# Learning to shape a minibinder against HlyU

The target is the transcriptional activator HlyU from Maritalea, or possibly one domain of it: MSFFKKLFGGGDKAESGPKILGETTVEGLRIVAIEMRAGQEYQLCGRIERTHENGDMDAVQFIRADKLTSADMAEKATLAKGEQIIRERGKTLFDGGENV

The starting design is a 93-residue minibinder: QNLISDGELFERVFQFAQFVLRRLGVGSLKAEDIAVAIANASENAREFLIAFYEFAREEFGISKEKFKEQIREFLKFYPPEDLKEFLEIINSQ

This is the structural model for those sequences.
Amino acid sequence: MSFFKKLFGGGDKAESGPKILGETTVEGLRIVAIEMRAGQEYQLCGRIERTHENGDMDAVQFIRADKLTSADMAEKATLAKGEQIIRERGKTLFDGGENV
Amino acid sequence: QNLISDGELFERVFQFAQFVLRRLGVGSLKAEDIAVAIANASENAREFLIAFYEFAREEFGISKEKFKEQIREFLKFYPPEDLKEFLEIINSQ
Repeated sequence: MSFFKKLFGGGDKAESGPKILGETTVEGLRIVAIEMRAGQEYQLCGRIERTHENGDMDAVQFIRADKLTSADMAEKATLAKGEQIIRERGKTLFDGGENV
Repeated sequence: QNLISDGELFERVFQFAQFVLRRLGVGSLKAEDIAVAIANASENAREFLIAFYEFAREEFGISKEKFKEQIREFLKFYPPEDLKEFLEIINSQ
């Protein structure tokens, strides 16, 4: 059986989306820590979102080589990285490609 | 061994998967969801790349040679070790 059919055969995997380890808001931007398992470890993976008054949303994703040994550590490291990215990119955060 | 770490390879495969999916017309958020789902079902970066290749072949009919062309295009400005690792994995399939 194909890997795709196992994941999407009975329905869209996006029915609930990927698990979120945690989130925070920094300077009006939502940082989301995404669960990405790599065996027994967690890869540093997250998203930064900006929601406009009309409901439109901008989003950028970040992933790093870092592996964390627990979901709690992955959440904390990912949210901290997201804040660092906001601080570093400032106004240009959503002007480039979708990966930062 | 002088291979890149699994974490580095995992990051690269995740980025590569989204690169390929976007070129196949998949929207960016959907591409992210697909790549995350495949990653979560994989034990390591090697398995992740293999699973993504199988997904791309089954869902989009991509040949092995066209898949390898995408690898070369994505990694053309990366260290040659990355390209060597990707191609070794796919050539064994």

The binder's first helix lies across a patch of target strands and loops, where hydrophobic Met36 and Ile63 sit among polar Gln43, Gln61 and Lys67. Its second helix meets target Pro18, Ile34 and Arg47 and the backbone around Arg37, while its third reaches the target's N-terminal residues.

Every structure and outcome here is a computed view of the interface, not a laboratory measurement. Each round makes its replacements in the binder, starting from the best design so far.

## Round 1: p.Glu58Asp

Is the p.Glu58Asp variant predicted to bind better than, worse than, or the same as the starting design?

Result: About the same, so it is set aside. In the binder's third helix, Glu58 hydrogen-bonds to target Ser2. The shorter aspartate finds no lasting partner, while binder Gln15 gains contact with target Ile63. The Ser2 bond seems dispensable.

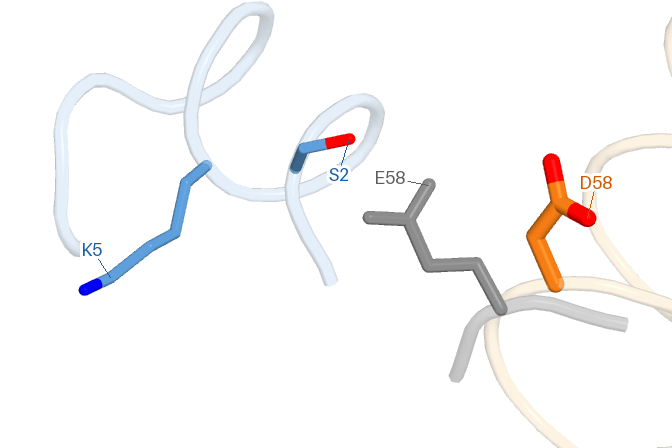
The p.Glu58Asp replacement near target Ser2 and Lys5, with the old side chain gray, the new one orange and target residues blue. Each close-up shows one of several predicted models, with close polar atoms joined by dashes; the text goes by what most predictions agree on, which may be fewer bonds.

## Round 2: p.Ser28Thr and p.Val36Asp

What's the predicted binding outcome of p.Ser28Thr with p.Val36Asp?

Result: A large reduction, and both are dropped. In the second helix, binder Ser28 hydrogen-bonds to target Glu98, and binder Val36 rests against target Pro18, Ile34 and Met36. The variant cannot be placed reliably. Burying a charge in that greasy patch is a plausible cause, though the threonine may contribute.

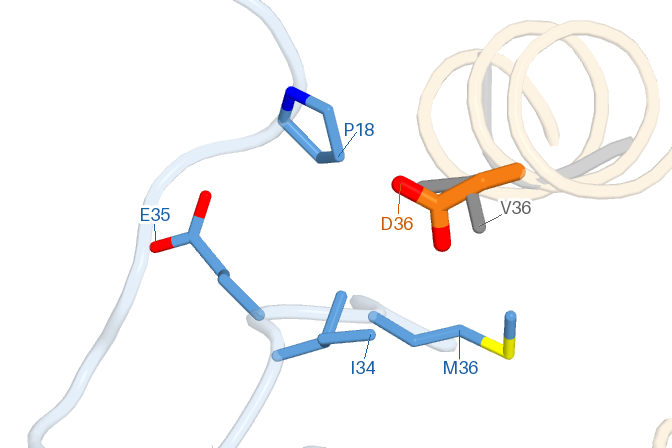
The p.Val36Asp replacement, overlaid on the earlier pose, with target Pro18, Ile34 and Met36.

## Round 3: p.Glu58His

What consequence would you predict for target engagement from p.Glu58His?

Result: Probably no change in engagement, so Glu58 stays. Histidine trades the hydrogen bond to target Ser2 for contact with target Phe4, as suits a flat ring. With glutamate, aspartate and histidine faring alike, this binder position looks permissive.

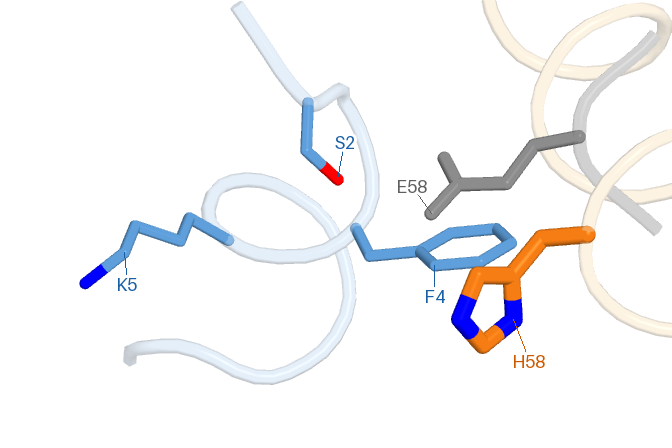
The p.Glu58His replacement beside target Ser2, Phe4 and Lys5.

## Round 4: p.Lys30Gly and p.Asn40Glu

Does pairing p.Lys30Gly with p.Asn40Glu help or hurt predicted binding?

Result: It hurts badly, and neither is kept. In the binder's second helix, Lys30 has no steady partner, but Asn40 hydrogen-bonds to the backbone of target Glu35 and Arg37. The variant has no convincing bound arrangement. Glutamate's side chain cannot donate hydrogen bonds as asparagine's does, and glycine loosens helices, so either could be responsible.

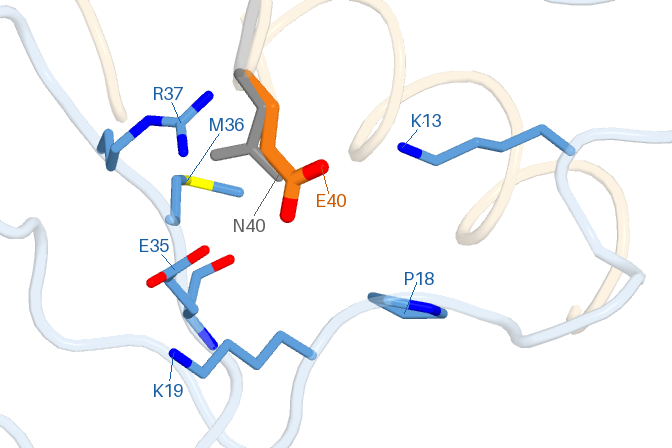
The p.Asn40Glu replacement, overlaid on the earlier pose, with target Glu35, Met36 and Arg37.

## Round 5: p.Phe55Leu

How would you characterise the impact of p.Phe55Leu on the bound state?

Result: The modelled bound state is essentially unaltered, and Phe55 stays. This third-helix ring leans on target Phe4, whereas leucine meets target Phe3, which binder Ala41 stops touching. Either hydrophobic side chain apparently suits this aromatic stretch.

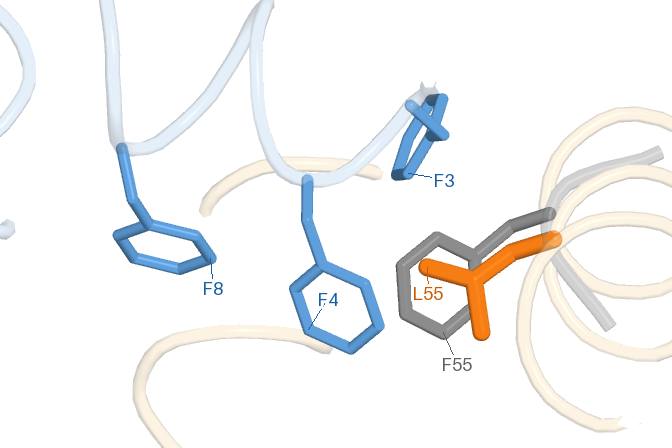
The p.Phe55Leu replacement among target Phe3, Phe4 and Phe8.

## Round 6: p.Arg22Leu

Is p.Arg22Leu better, worse, or the same for predicted binding, compared with the best design so far?

Result: Worse, so it is discarded. Binder Arg22, in the first helix, only grazes target Glu98 and Asn99, yet with leucine the binder's placement becomes uncertain. Such faint contacts hardly explain this, although attraction to the acidic Glu98 could act across a gap.

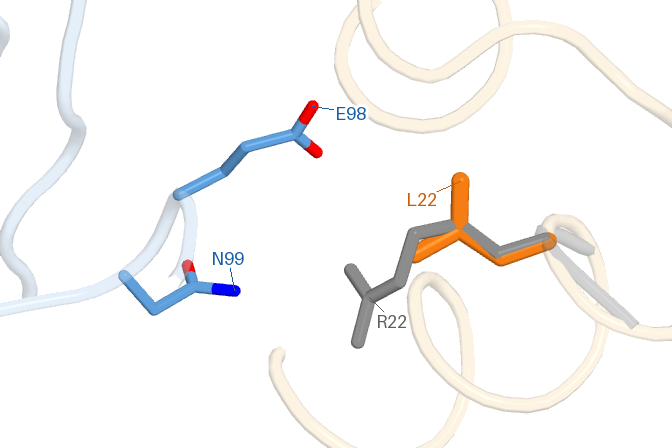
The p.Arg22Leu replacement, overlaid on the earlier pose, with target Glu98 and Asn99.

## Round 7: p.Phe10Val

What's the computed binding outcome of p.Phe10Val?

Result: A large improvement, and Val10 is carried forward. In the first helix, binder Phe10 touches target Met36, Ala38 and Gln43, while valine reaches only Gln43. Elsewhere, binder Gln15 and Arg22 settle against target Ile63 and Glu98 respectively, and binder Ser28 hydrogen-bonds to target Gln61. Perhaps the broad, rigid ring keeps the helix from seating well.

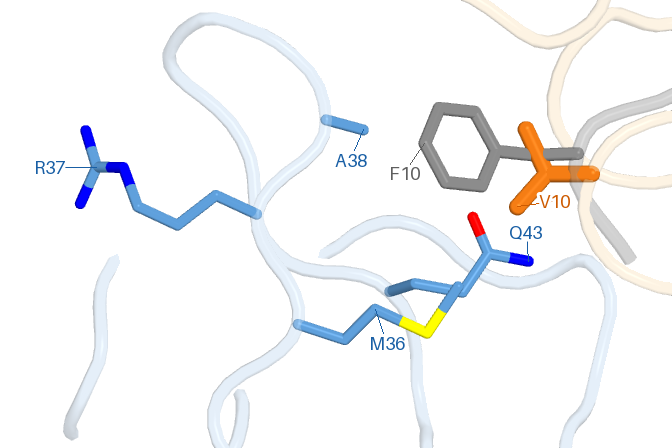
The p.Phe10Val replacement with target Met36, Ala38 and Gln43.

## Round 8: p.Ser28Ala and p.Asn40Pro

What would you predict for target engagement after p.Ser28Ala and p.Asn40Pro?

Result: Probably far weaker engagement, so both are rejected. Binder Ser28 hydrogen-bonds to target Gln61 and Glu98, and binder Asn40 to the backbone of target Arg37. Neither new side chain can make such bonds, and no dependable pose emerges. Proline may also distort the second helix, but these effects cannot be separated.

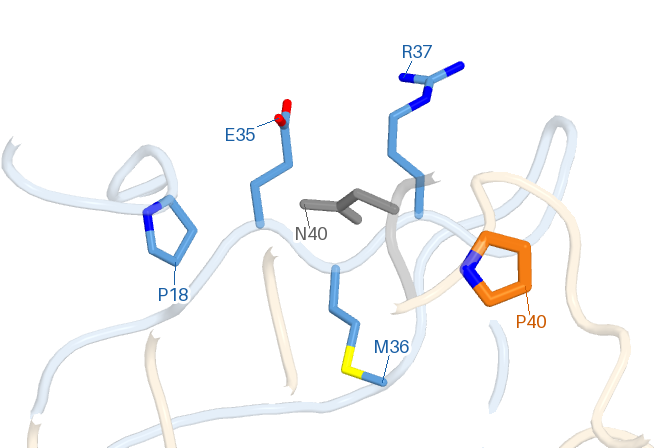
The p.Asn40Pro replacement, overlaid on the earlier pose, with target Glu35, Met36 and Arg37.

## Round 9: p.Val10Arg

Does p.Val10Arg help or hurt modelled binding?

Result: It helps, and Arg10 is adopted. Where valine simply touches target Gln43, arginine hydrogen-bonds to it and to the backbone of target Arg37, and lies against target Ala38. A long, flexible hydrogen-bond donor seems to suit this polar edge, despite the nearby positive charge of target Lys67. Binder Phe14 also gains contact with target Cys45 and Gln61.

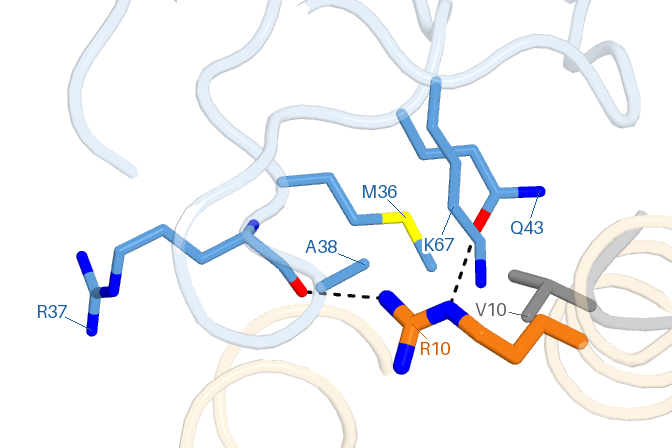
The p.Val10Arg replacement with target Arg37, Ala38, Gln43 and Lys67.

## Round 10: p.Arg10Lys and p.Ala51Asp

How do p.Arg10Lys and p.Ala51Asp together affect the bound state?

Result: The predicted bound state is destabilised, and neither is retained. Binder Lys10 keeps the bond to target Arg37 and touches target Met36 and Gln43, but loses the Gln43 hydrogen bond. In the third helix, binder Asp51 puts a charge against target Phe3, where alanine offers a methyl group. Either change could account for the loss.

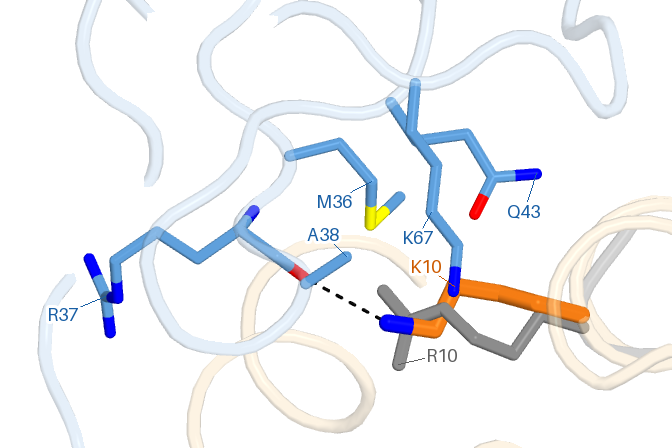
The p.Arg10Lys replacement with target Met36, Arg37 and Gln43.

## Round 11: p.Glu8Lys

Is the p.Glu8Lys variant expected to be a better, worse, or equal binder?

Result: Far worse, so Glu8 stays. This first-helix glutamate rests on target Ala65, which lysine scarcely brushes. That small difference does not explain so large a drop. The charge reversal might be unfavourable near target Lys67 or within the binder itself.

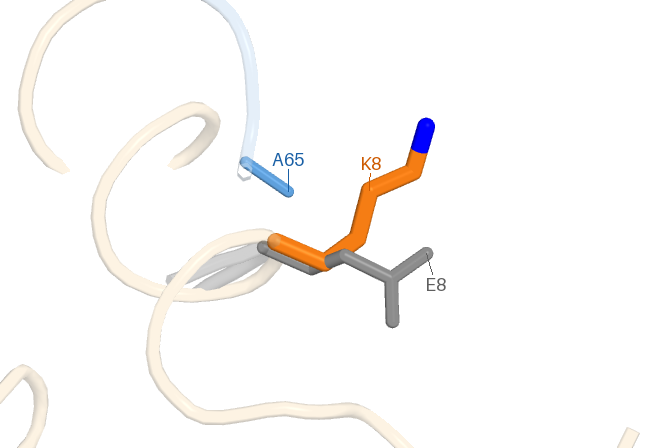
The p.Glu8Lys replacement beside target Ala65.

## Round 12: p.Glu11Ala and p.Ala41Glu

What's the expected binding outcome of p.Glu11Ala with p.Ala41Glu?

Result: An improvement, and both are carried forward. In the first helix, binder Ala11 touches target Ile63 just as glutamate does, but without bringing a charge to that hydrophobic side chain. In the second, Ala41 only skims target Leu7, whereas Glu41 lies against target Phe3. The benefit could come from either replacement or both.

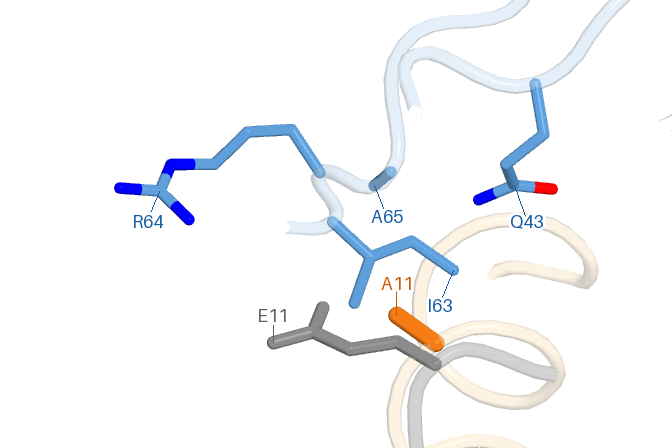
The p.Glu11Ala replacement with target Ile63, Arg64 and Ala65.

## Round 13: p.Gln15Ser

Can you predict the consequence of p.Gln15Ser for target engagement?

Result: Probably no real change, and Gln15 remains. From the first helix, glutamine lies against target Ile63 and Asn99, which the shorter serine hardly reaches. Those contacts may matter little, or be offset as binder Phe14 regains target Gln61, a contact lost in round 12.

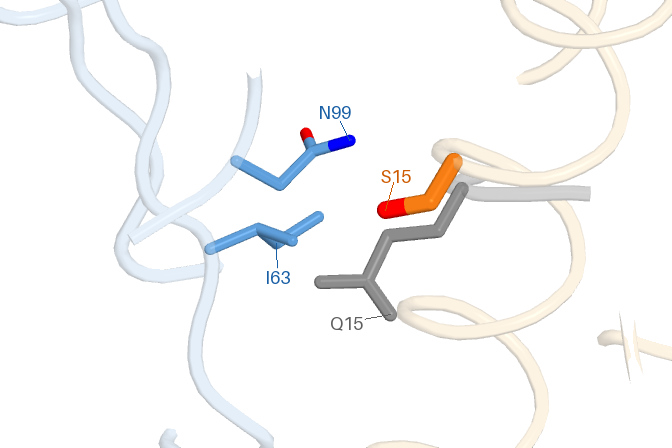
The p.Gln15Ser replacement with target Ile63 and Asn99.

## Round 14: p.Phe14Glu and p.Ala37Leu

Do p.Phe14Glu and p.Ala37Leu together help or hurt predicted binding?

Result: They hurt greatly and are dropped. Binder Phe14 covers target Met36 and Ile63, while binder Ala37, in the second helix, touches target Leu7. The variant finds no trustworthy placement. Glutamate is probably a poor match for the hydrophobic patch, though the larger leucine could also crowd its surroundings.

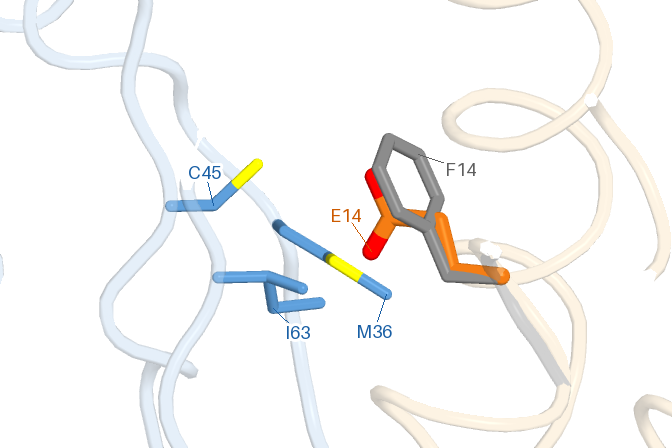
The p.Phe14Glu replacement, overlaid on the earlier pose, with target Met36, Cys45 and Ile63.

## Round 15: p.Lys30Arg and p.Glu54Leu

How would you characterise the impact of p.Lys30Arg and p.Glu54Leu on the bound state?

Result: The computed bound state is stabilised, and both are kept. Unlike the unengaged lysine, binder Arg30 lies along target Glu15 and forms a backbone hydrogen bond with it. Binder position 54, in the third helix, makes no lasting target contact either way. The new contact is a tempting explanation, but leucine might also steady its own helix.

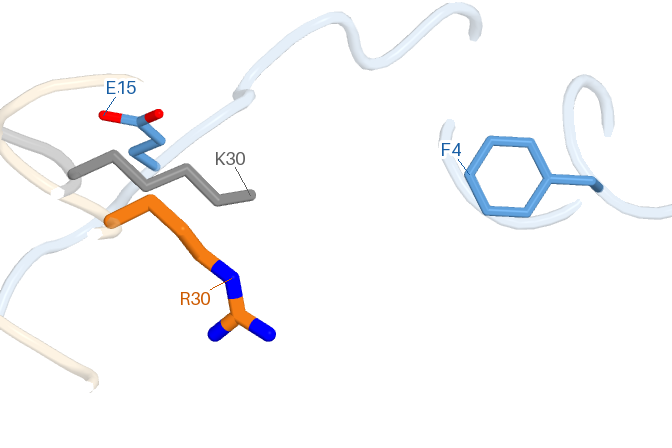
The p.Lys30Arg replacement with target Phe4 and Glu15.

## Round 16: p.Arg10Met

Is predicted binding better, worse, or the same with p.Arg10Met?

Result: Worse, so Arg10 stays. Methionine still touches target Ala38 but loses the hydrogen bonds to target Arg37 and Gln43. Since it too is long and flexible, arginine's advantage probably lies in its polar tip.

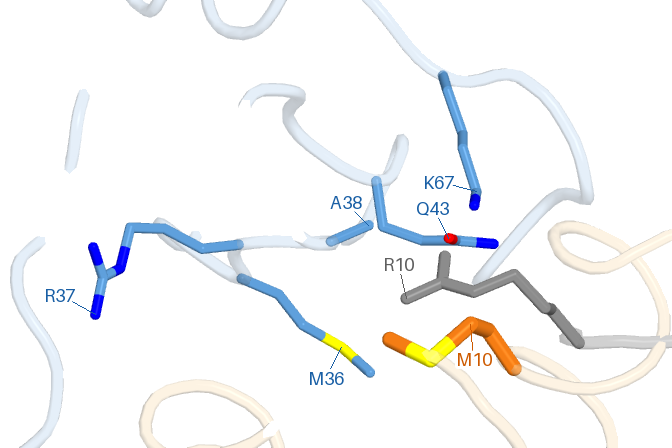
The p.Arg10Met replacement with target Arg37, Ala38 and Gln43.

## Round 17: p.Phe14Leu and p.Arg22His

What's the modelled binding outcome of p.Phe14Leu with p.Arg22His?

Result: A large reduction, and neither is adopted. Binder Leu14 keeps contact with target Met36 and Ile63 but misses Cys45 and Gln61, which the ring reaches. Binder His22 gives up arginine's salt bridge to target Glu98 and hardly meets that residue. Reduced coverage and lost charge pairing may both contribute.

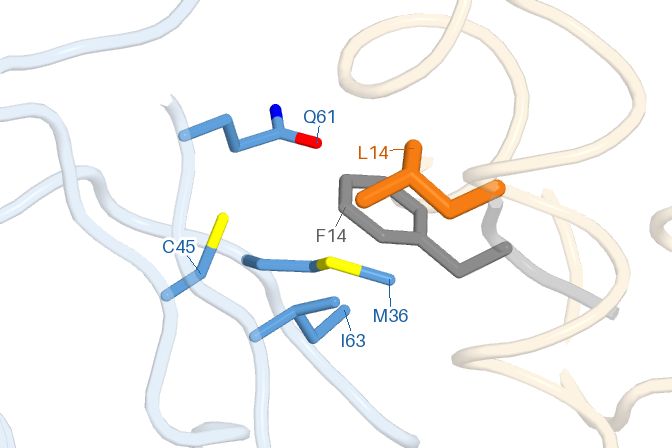
The p.Phe14Leu replacement with target Met36, Cys45, Gln61 and Ile63.

## What this target wants from a binder

The best design overall comes from round 15. It carries p.Phe10Arg, p.Glu11Ala, p.Lys30Arg, p.Ala41Glu and p.Glu54Leu, has a confidently modelled interface, and is predicted to bind far better than the start.

Its sequence is: QNLISDGELRARVFQFAQFVLRRLGVGSLRAEDIAVAIANESENAREFLIAFYLFAREEFGISKEKFKEQIREFLKFYPPEDLKEFLEIINSQ

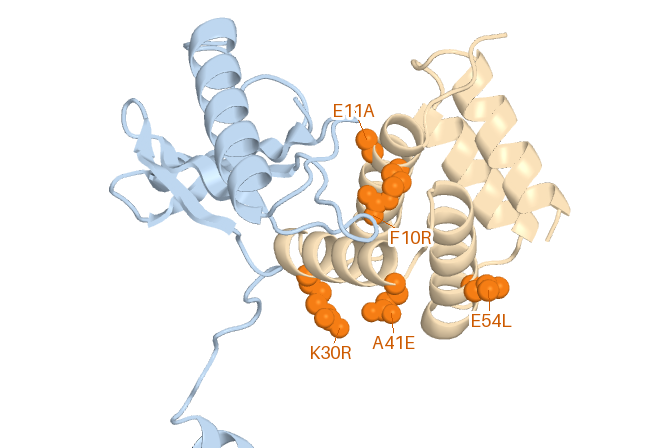
The final complex, with the target pale blue, the binder pale orange and side chains that differ from the start as orange spheres.

The predictions favour an interface carried by the binder's first two helices. The clearest preference is at position 10, where arginine donates hydrogen bonds to target Gln43 and the Arg37 backbone. Valine and methionine do less well there, and phenylalanine falls far behind valine. Single replacements also support keeping binder Glu8 acidic and keeping Arg22, which pairs with target Glu98.

Paired replacements give less certain support for an aromatic ring at binder position 14 over target Met36 and Ile63, a small nonpolar residue at 11, arginine at 30, a hydrophobic residue at 36 and a hydrogen-bond donor at 40. Binder Asp6 and Glu32 form salt bridges with target Lys67 and Arg47 respectively, but their importance is untested. Binder positions 15, 55 and 58 tolerate the replacements tried.

The predictions argue against reversing the charge at binder position 8 and, more tentatively, against acids at 14, 36 or 51 and glycine or proline in the second helix.